# Designing a minibinder against a bacterial Fur family peroxide stress regulator

The target is a bacterial peroxide stress response regulator of the Fur family of transcriptional regulators.

Target sequence: MKSADKTHYDKPAEKLSIKQLSTILTQRGIRPSQQRLMILEYLMTHRSHPSVDMIYSALLGEVPTLSRATVYNTLNLFLEAGLVKALDIVENESRYDIVTTTHGHFKCKVCGNIFNFGVDETAMDTGDLSGFEVEEKNVYFKGICPTCLKRSRKK

Starting binder sequence: SEEDELRLRLLEADLDDLAEETLPSRDWAGLRRKMEEHIHNMFGLPALIRRRMARAARTLAEAMAQ

In silico complex, binder last:
């Protein structure tokens, strides 16, 4: 049974210490660095499903020496380590999300925002895939978010 | 302190990445400026440690230029 609360899966995670962030990376075989920790922390606290350019633009003010190459290479390291996954819900643009329990993604066709929502993974099992090794399950919904829906009905 | 040593290691890793990014362009003067700016922007470190890291970054940039 899904929770009756309206809490989104995209709520910011509790802020982690530098030691905790470093441990997450070392457990996955990634050498910690300040820039890598900042990118990881951004992804964990801003569940907006950012692109490379979005992460770069958001962090450039704090780290003027940050390059797009660093962001791209860091995301590739995170992908290879299973810390993040690339979403194919937006055409012609890679979007990234921290790997957590299985959850769905809703894209608003008006504002373009992507929202997380909870999915009961057991309800996704059909039995028709018996004997298959399933490597990835995705749930994508498209429509109009509540904010855009209210705006479209205002006079 | 233990946290300060962790912050130093994290900064050193950033500086290594900056140096590696500079290899294709050979802009060593730019590398030096980037390293010094990066160290300056590291809040939470004592000023003495920041100055020590800036000196180390200058030495690294000079070595890369040879």
């Amino acid at each position: 049974m899904k929770s009756a609360d309206k809490t989104h899966y995209d709520k910011p995670a509790e802020k982690l210490s530098i030691k905790q962030l470093s441990t997450i990376l070392t457990q996955r075989g990634i050498r910690p660095s300040q820039q890598r920790l900042m990118i990881l922390e951004y992804l964990m606290t801003h569940r907006s499903h950012p692109s490379v350019d979005m992460i770069y633009s958001a962090l450039l003010g704090e780290v003027p020496t940050l390059s797009r190459a660093t962001v791209y290479n860091t995301l590739n390291l995170f992908l290879e380590a299973g810390l993040v996954k690339a979403l194919d819900i937006v055409e012609n643009e890679s979007r990234y999300d921290i790997v957590t329990t299985t959850h769905g993604h809703f894209k608003c066709k008006v504002c373009g925002n992507i929202f997380n929502f909870g999915v009961d993974e057991t309800a996704m099992d059909t039995g028709d895939l018996s004997g298959f090794e399933v490597e990835e399950k995705n749930v994508y919904f498209k429509g109009i978010c509540p904010t855009c829906l209210k705006r479209s009905r205002k006079k | 302190s233990e946290e300060d040593e962790l912050r130093l290691r994290l900064l050193e890793a950033d500086l290594d990445d900056l140096a590696e990014e500079t290899l294709p362009s050979r802009d060593w003067a730019g590398l030096r400026r980037k390293m010094e700016e990066h160290i300056h922007n590291m809040f939470g470190l004592p000023a003495l440690i920041r100055r020590r890291m800036a000196r180390a970054a200058r030495t690294l940039a000079e070595a890369m230029a040879q």

All structures and binding effects described here come from computation rather than experiment.

## Helix 1 and its neighbours

Step 1 makes the substitution R32→G in binder helix 2, and predicted affinity stays about level with that of the starting design, which serves as the reference. Neither residue keeps a contact with the target, so the interface has little to lose. The substitution is not retained.

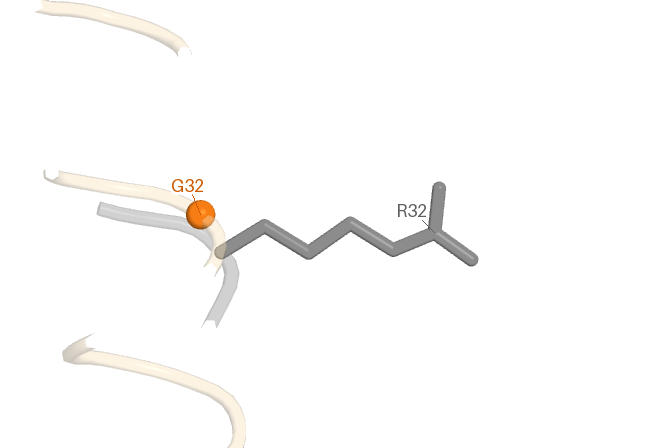
Binder substitution R32→G, with the old side chain in gray and the new in orange; target residues, blue in close-ups, are too distant to appear here. Dashes in these pictures mark polar contacts in a single prediction; a bond that most other predictions lack is treated as absent in the text.

Step 2 combines R7→K, L10→H and E21→K in helix 1, giving a far poorer predicted binder. In the reference, R7 rests against target I18, L10 nestles among target P32, S33, Q34 and L37, and E21 hydrogen-bonds to target S67 and T70. The variant cannot be placed reliably on the target, and the loss cannot be assigned to any one substitution.

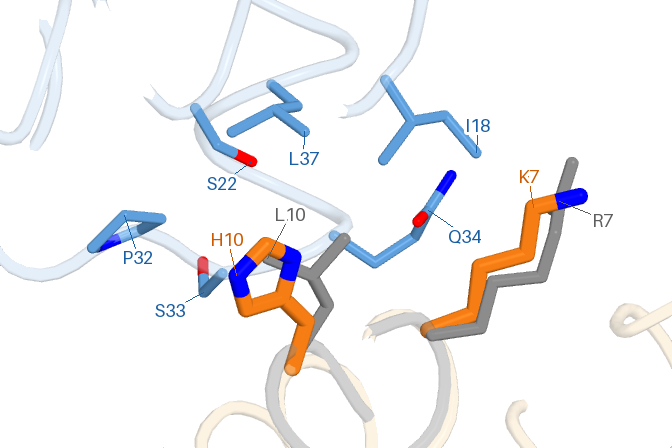
L10→H and R7→K overlaid on the reference pose, with target I18, S22, P32, S33, Q34 and L37.

Step 3 introduces E21→Q in helix 1, R26→K in a loop and I49→R in helix 3, with little effect on expected affinity. Binder Q21 keeps the hydrogen bond to target T70 but not the one to S67, while binder D14 gains packing against target S33. Positions 26 and 49 make no lasting contact before or after. The reference stands.

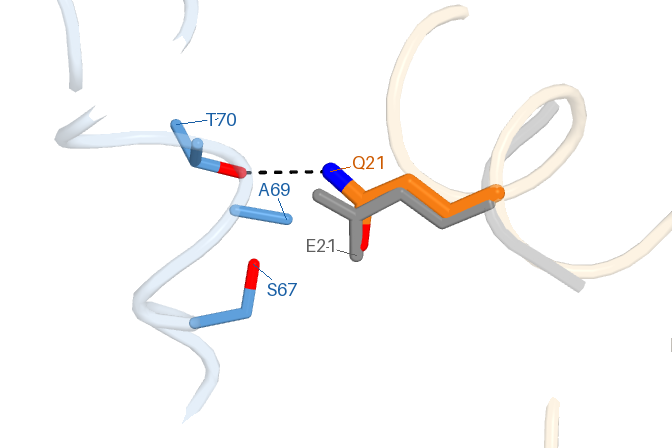
E21→Q beside target S67, A69 and T70.

Step 4, E37→R in helix 2, leaves predicted affinity essentially unchanged. Both side chains lie against target T65, which suggests that this contact depends little on charge.

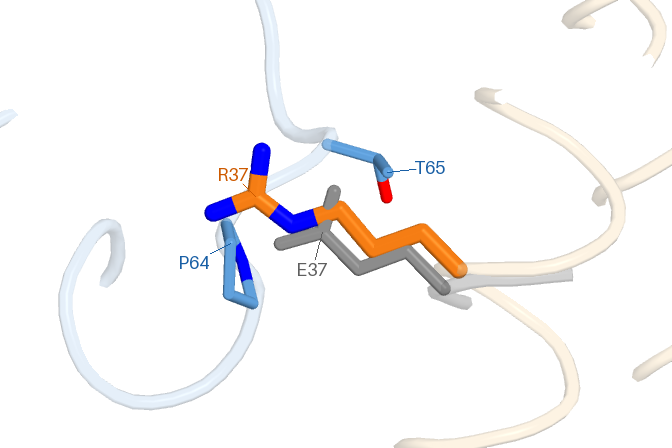
E37→R beside target P64 and T65.

## The middle of helix 1

Step 5 makes D16→V and yields a comparable predicted binder. A salt bridge to target R31 gives way to packing against the same residue. Binder E20 now pairs with that arginine, binder D17 hydrogen-bonds to target S33, and binder L11 meets target Q34. These gains may offset the missing bridge and two other lost contacts, from E21 to target S67 and from M42 to target Q34.

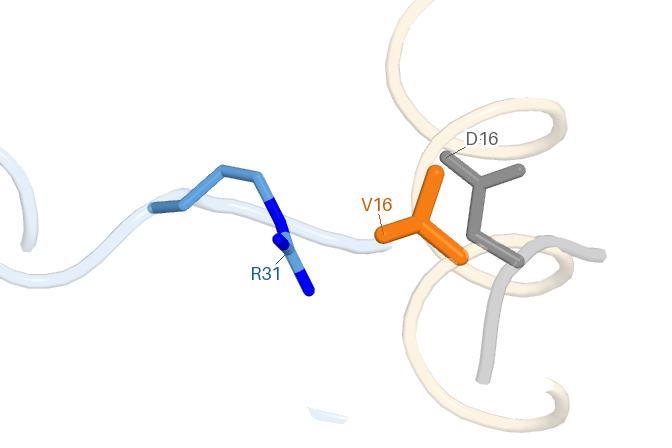
D16→V beside target R31.

In step 6, L10→V is expected to reduce affinity greatly. The leucine fits among target P32, S33, Q34 and L37, and its backbone hydrogen-bonds to that of Q34. With valine, no dependable binding arrangement emerges. Valine is also hydrophobic, but it is shorter, branches next to the backbone and is less suited to a helix. Reach and shape therefore seem to matter here as well as nonpolar character.

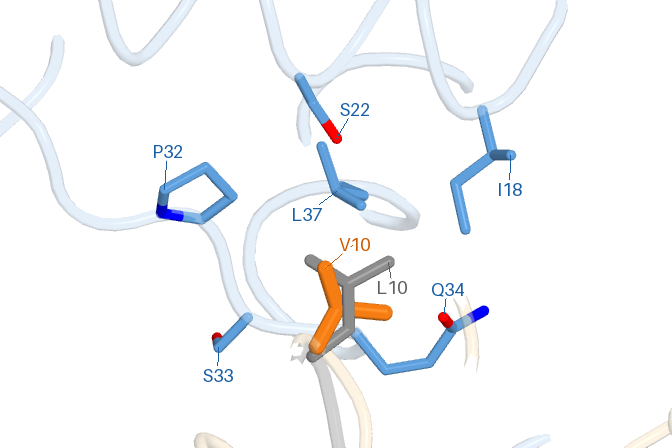
L10→V among target I18, S22, P32, S33, Q34 and L37.

Step 7 tries D16→Y, and modelled affinity hardly moves. Tyrosine lies against target R31 in place of the salt bridge, while binder D17 gains a hydrogen bond to target S33 and binder E21 settles against target T70. Together with the valine result, this suggests that position 16 does not need a negative charge.

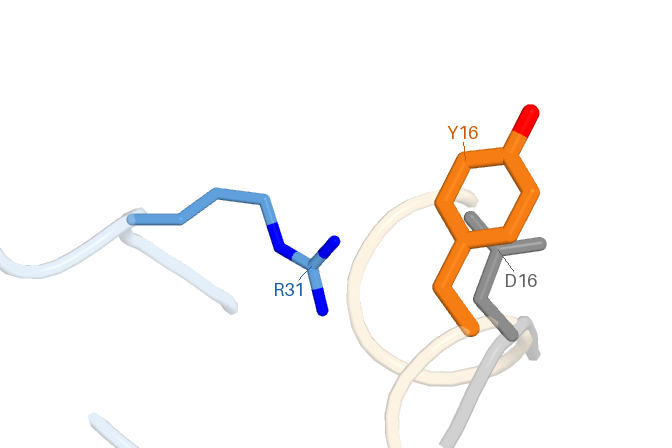
D16→Y beside target R31.

Step 8, L18→M, is expected to enhance affinity. The leucine only grazes target T65, and the methionine has no persistent target contact, so the contacts do not explain the gain. A flexible, unbranched side chain might adjust how the binder's own helices fit together, but that is conjecture. This variant becomes the reference, and M18 is carried forward.

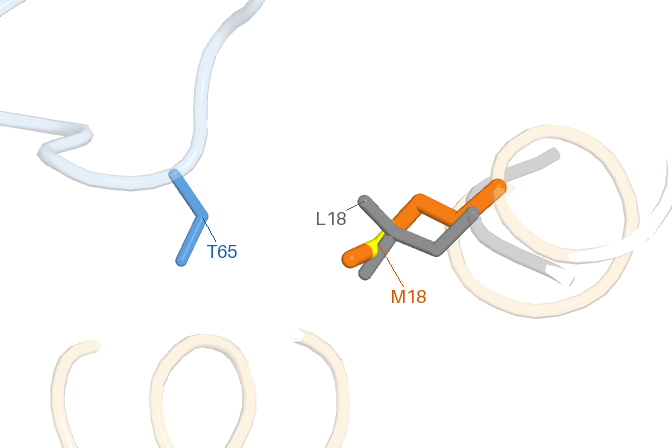
L18→M near target T65.

## Polar and packing contacts along helices 1 and 2

Step 9 joins E21→Q with N41→Q in helix 2 and L45→S in a loop; predicted affinity is about that of the new reference. Q21 preserves the hydrogen bonds to target S67 and T70, and Q41 touches target P64 as asparagine does. Binder position 45 stays out of the interface. None of these substitutions is kept.

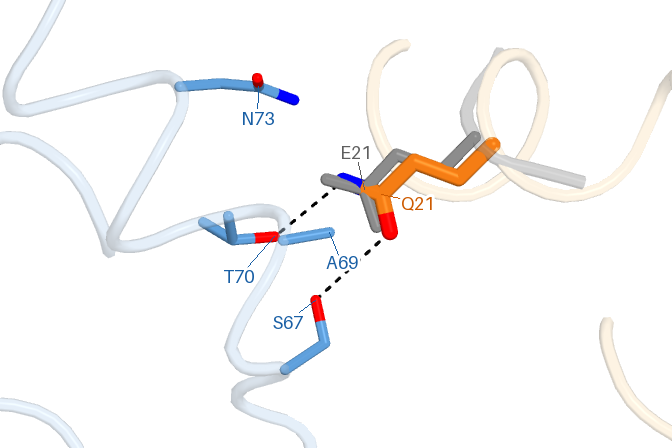
E21→Q beside target S67, A69, T70 and N73.

Step 10 brings together L10→E, A13→H and E21→L, and the result is a much poorer predicted binder. No trustworthy complex is obtained. Glutamate puts a charge in the leucine's packing site, histidine adds bulk where A13 sits against target R31 and S33, and a leucine side chain cannot hydrogen-bond to target S67 or T70. Any of these could contribute.

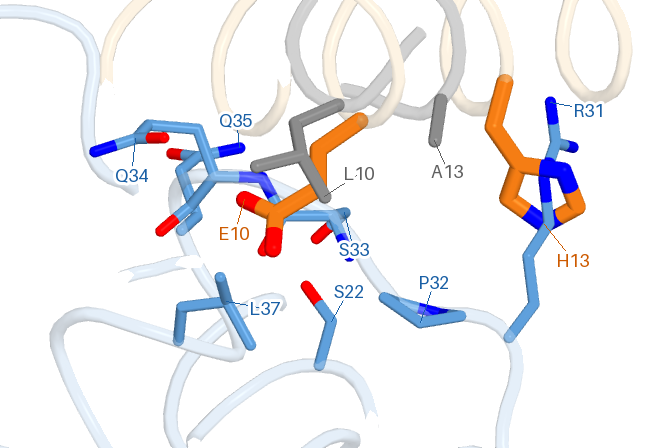
L10→E and A13→H overlaid on the reference pose, with target R31, P32, S33, Q34 and L37.

In step 11, E12→D, D14→F and D17→E in helix 1 are expected to reduce affinity sharply. In the reference, E12 only brushes target R31, whereas D17 forms a salt bridge with target R36. D14 hydrogen-bonds to target S33 and to the backbone of Q34 and Q35, at the start of a helix, where exposed amide groups typically welcome a carboxylate. Phenylalanine cannot make those bonds, which is a plausible cause, although the variant's placement is uncertain and the substitutions are not separated.

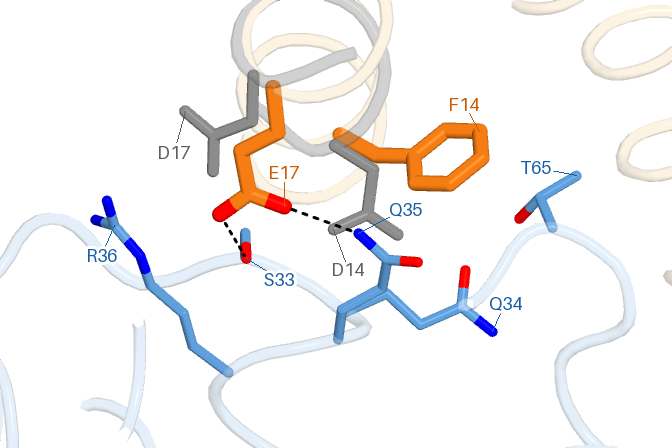
D14→F and D17→E with target S33, Q34, Q35, R36 and T65.

Step 12 applies E37→R to the reference carrying M18, and expected affinity holds steady. Arginine again takes over the contact with target T65, reinforcing the inference that either charge is acceptable here.

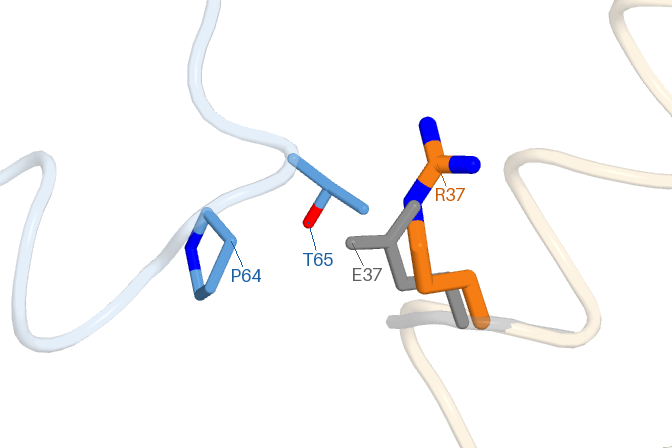
E37→R near target P64 and T65.

Step 13 tests E21→Q alone and gives an equivalent predicted binder. The hydrogen bonds to target S67 and T70 persist, and a salt bridge appears between binder E2 and target K19. A neutral amide apparently serves these hydroxyl-bearing residues as well as a carboxylate does.

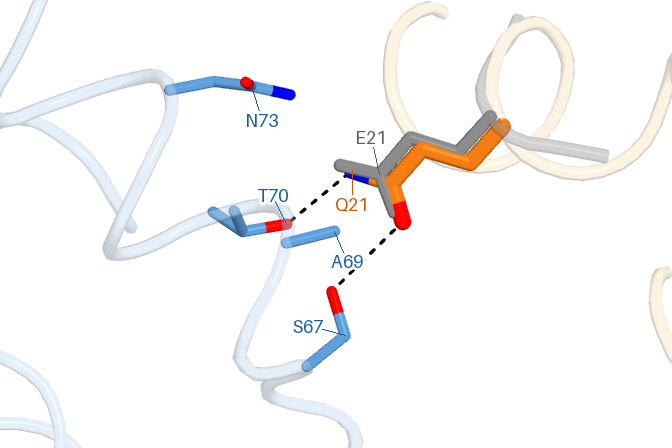
E21→Q near target S67, A69, T70 and N73.

Step 14 combines E3→Y, E12→D and E21→Q in helix 1 without appreciably altering predicted affinity. Y3 reaches target I18, where glutamate has no stable contact, but the added packing brings no evident benefit. D12 remains at the fringe of target R31, and Q21 keeps its bonds to target S67 and T70. Tolerance of E12→D here makes it a less likely cause of the loss in step 11.

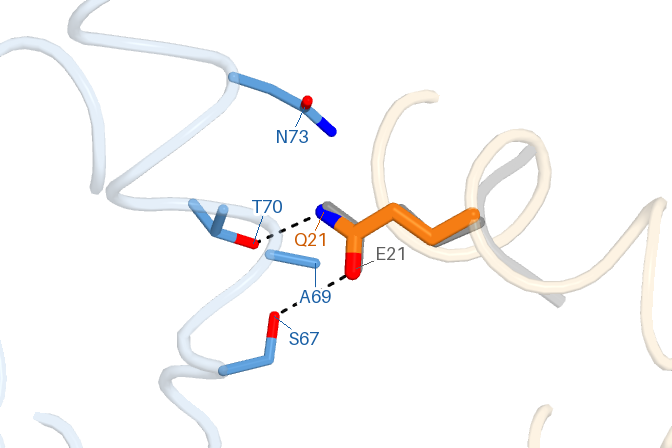
E21→Q with target S67, A69, T70 and N73.

Step 15 installs A13→W, D14→L and D16→W, producing a far poorer predicted binder. Its position on the target is unresolved. Large rings replace a small residue and a salt-bridging one beside target R31, and leucine lacks the carboxylate that engages target S33, Q34 and Q35. Crowding and lost hydrogen bonds are both reasonable explanations.

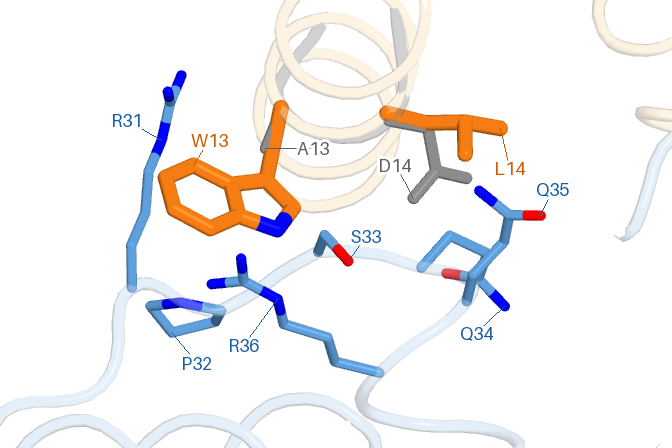
A13→W and D14→L overlaid on the reference pose, with target R31, P32, S33, Q34, Q35 and R36.

In step 16, E21→K alone is expected to reduce affinity greatly. Lysine bonds to target T70 but not S67, and binder D17 loses its salt bridge to target R36, although binder E3 gains contact with target I18. Losing the S67 bond is tolerated in steps 3 and 5, so lysine's positive charge or greater length is the likelier problem. This substitution may also account for some of the loss in step 2.

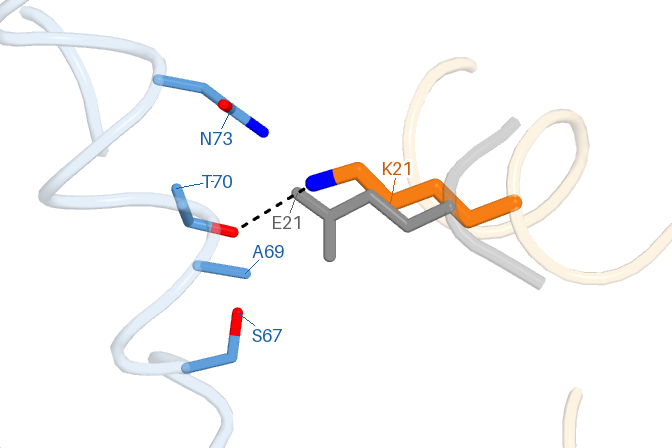
E21→K beside target S67, A69, T70 and N73.

## Around the target's E62–T70 segment

Step 17 places E37→A, H38→Y and N41→F in helix 2, and the variant is a poorer predicted binder. H38 lies against target Q35 and T65 and hydrogen-bonds to the latter, whereas tyrosine meets target V63 instead. A37 scarcely reaches target T65, F41 stays against target P64, and binder L11 gains contact with target Q34. A looser hold on T65 may explain the decline, though no substitution is isolated.

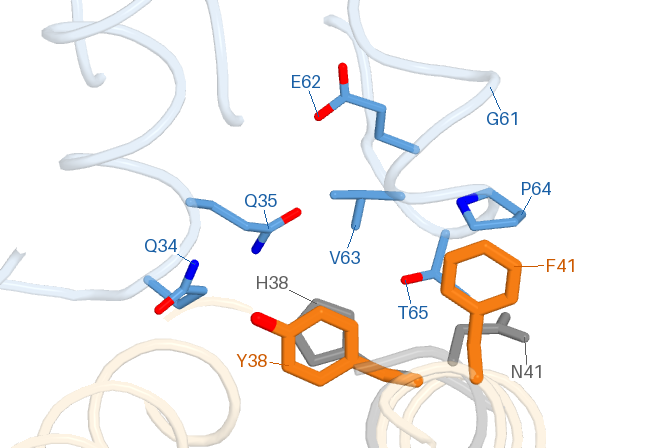
H38→Y and N41→F with target Q34, Q35, E62, V63, P64 and T65.

Step 18 makes L10→T, A13→E and E37→Y, which together are expected to reduce affinity severely. No well-defined complex shows what becomes of position 37's contact with target T65, or position 13's with target R31 and S33. Threonine shares valine's short, branched shape, so step 6 points to position 10 as a likely contributor.

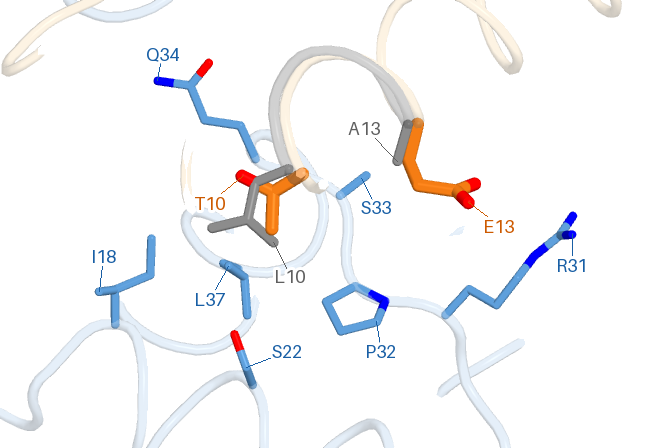
L10→T and A13→E overlaid on the reference pose, with target I18, R31, P32, S33, Q34 and L37.

Step 19 combines E21→Q and N41→Q with R52→G in helix 3, giving a far better predicted binder that becomes the reference. Q21 retains the bonds to target S67 and T70. Q41 still touches target P64 and adds a hydrogen bond to the backbone of target E62. Position 52 has no lasting target contact in either form, and binder R55 now lies near target R31, a normally unfavorable pairing of like charges.

Glutamine's extra reach may help, but step 9 contains both glutamines without the new bond or the gain. The two variants differ only at positions 45 and 52, outside the interface. The contacts thus explain the result only in part, and the credit belongs to the combination.

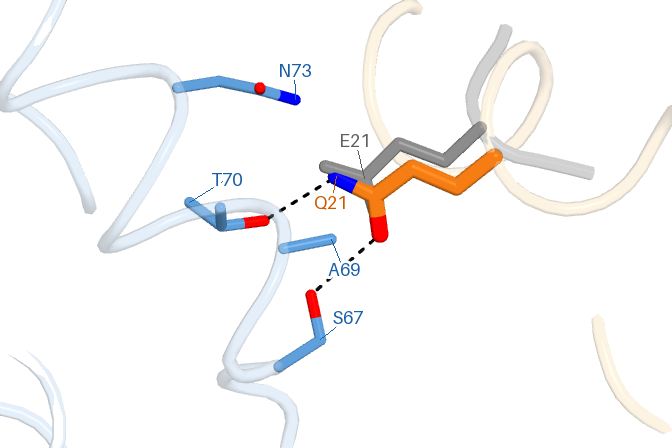
E21→Q alongside target S67, A69, T70 and N73.

## The interface as a whole

The best design comes from step 19. It carries L18→M, E21→Q, N41→Q and R52→G, has a confidently modelled interface, and is a far better predicted binder than the starting design.

Final binder sequence: SEEDELRLRLLEADLDDMAEQTLPSRDWAGLRRKMEEHIHQMFGLPALIRRGMARAARTLAEAMAQ

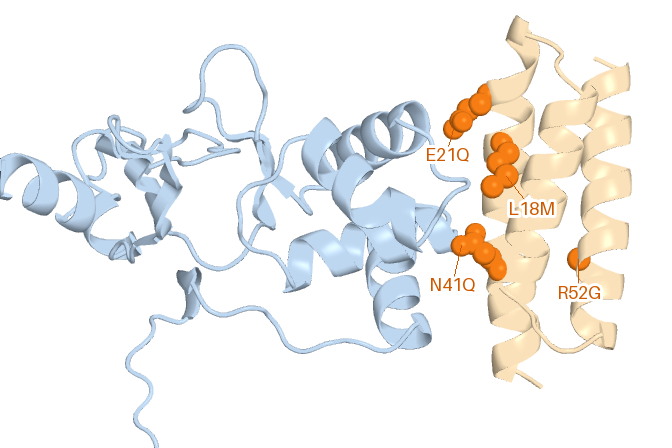
The final complex, with the target in pale blue, the binder in pale orange and side chains that differ from the start as orange spheres.

The predictions favor a binder whose helix 1 fits closely against target residues R31 to L37. Leucine at binder position 10 has the clearest support, since even valine is very costly. A small A13 and a hydrogen-bonding D14 also appear worth keeping, as does D17 opposite target R36, although these are altered only in combinations. Binder L6 extends the packing to target I18 and K19, and position 16 accepts aspartate, valine or tyrosine.

Toward target S67 and T70, the predictions favor glutamate or glutamine at binder position 21. In helix 2, they support keeping H38 against target T65, with a long side chain of either charge at position 37 and an amide at position 41 beside target P64. Methionine is preferred to leucine at binder position 18, while Q41 and G52 are supported only together with Q21. The changes to avoid are lysine at position 21, short or polar replacements for L10 and, less certainly, bulky substitutions that crowd position 13 or remove the hydrogen bonds of D14 and H38.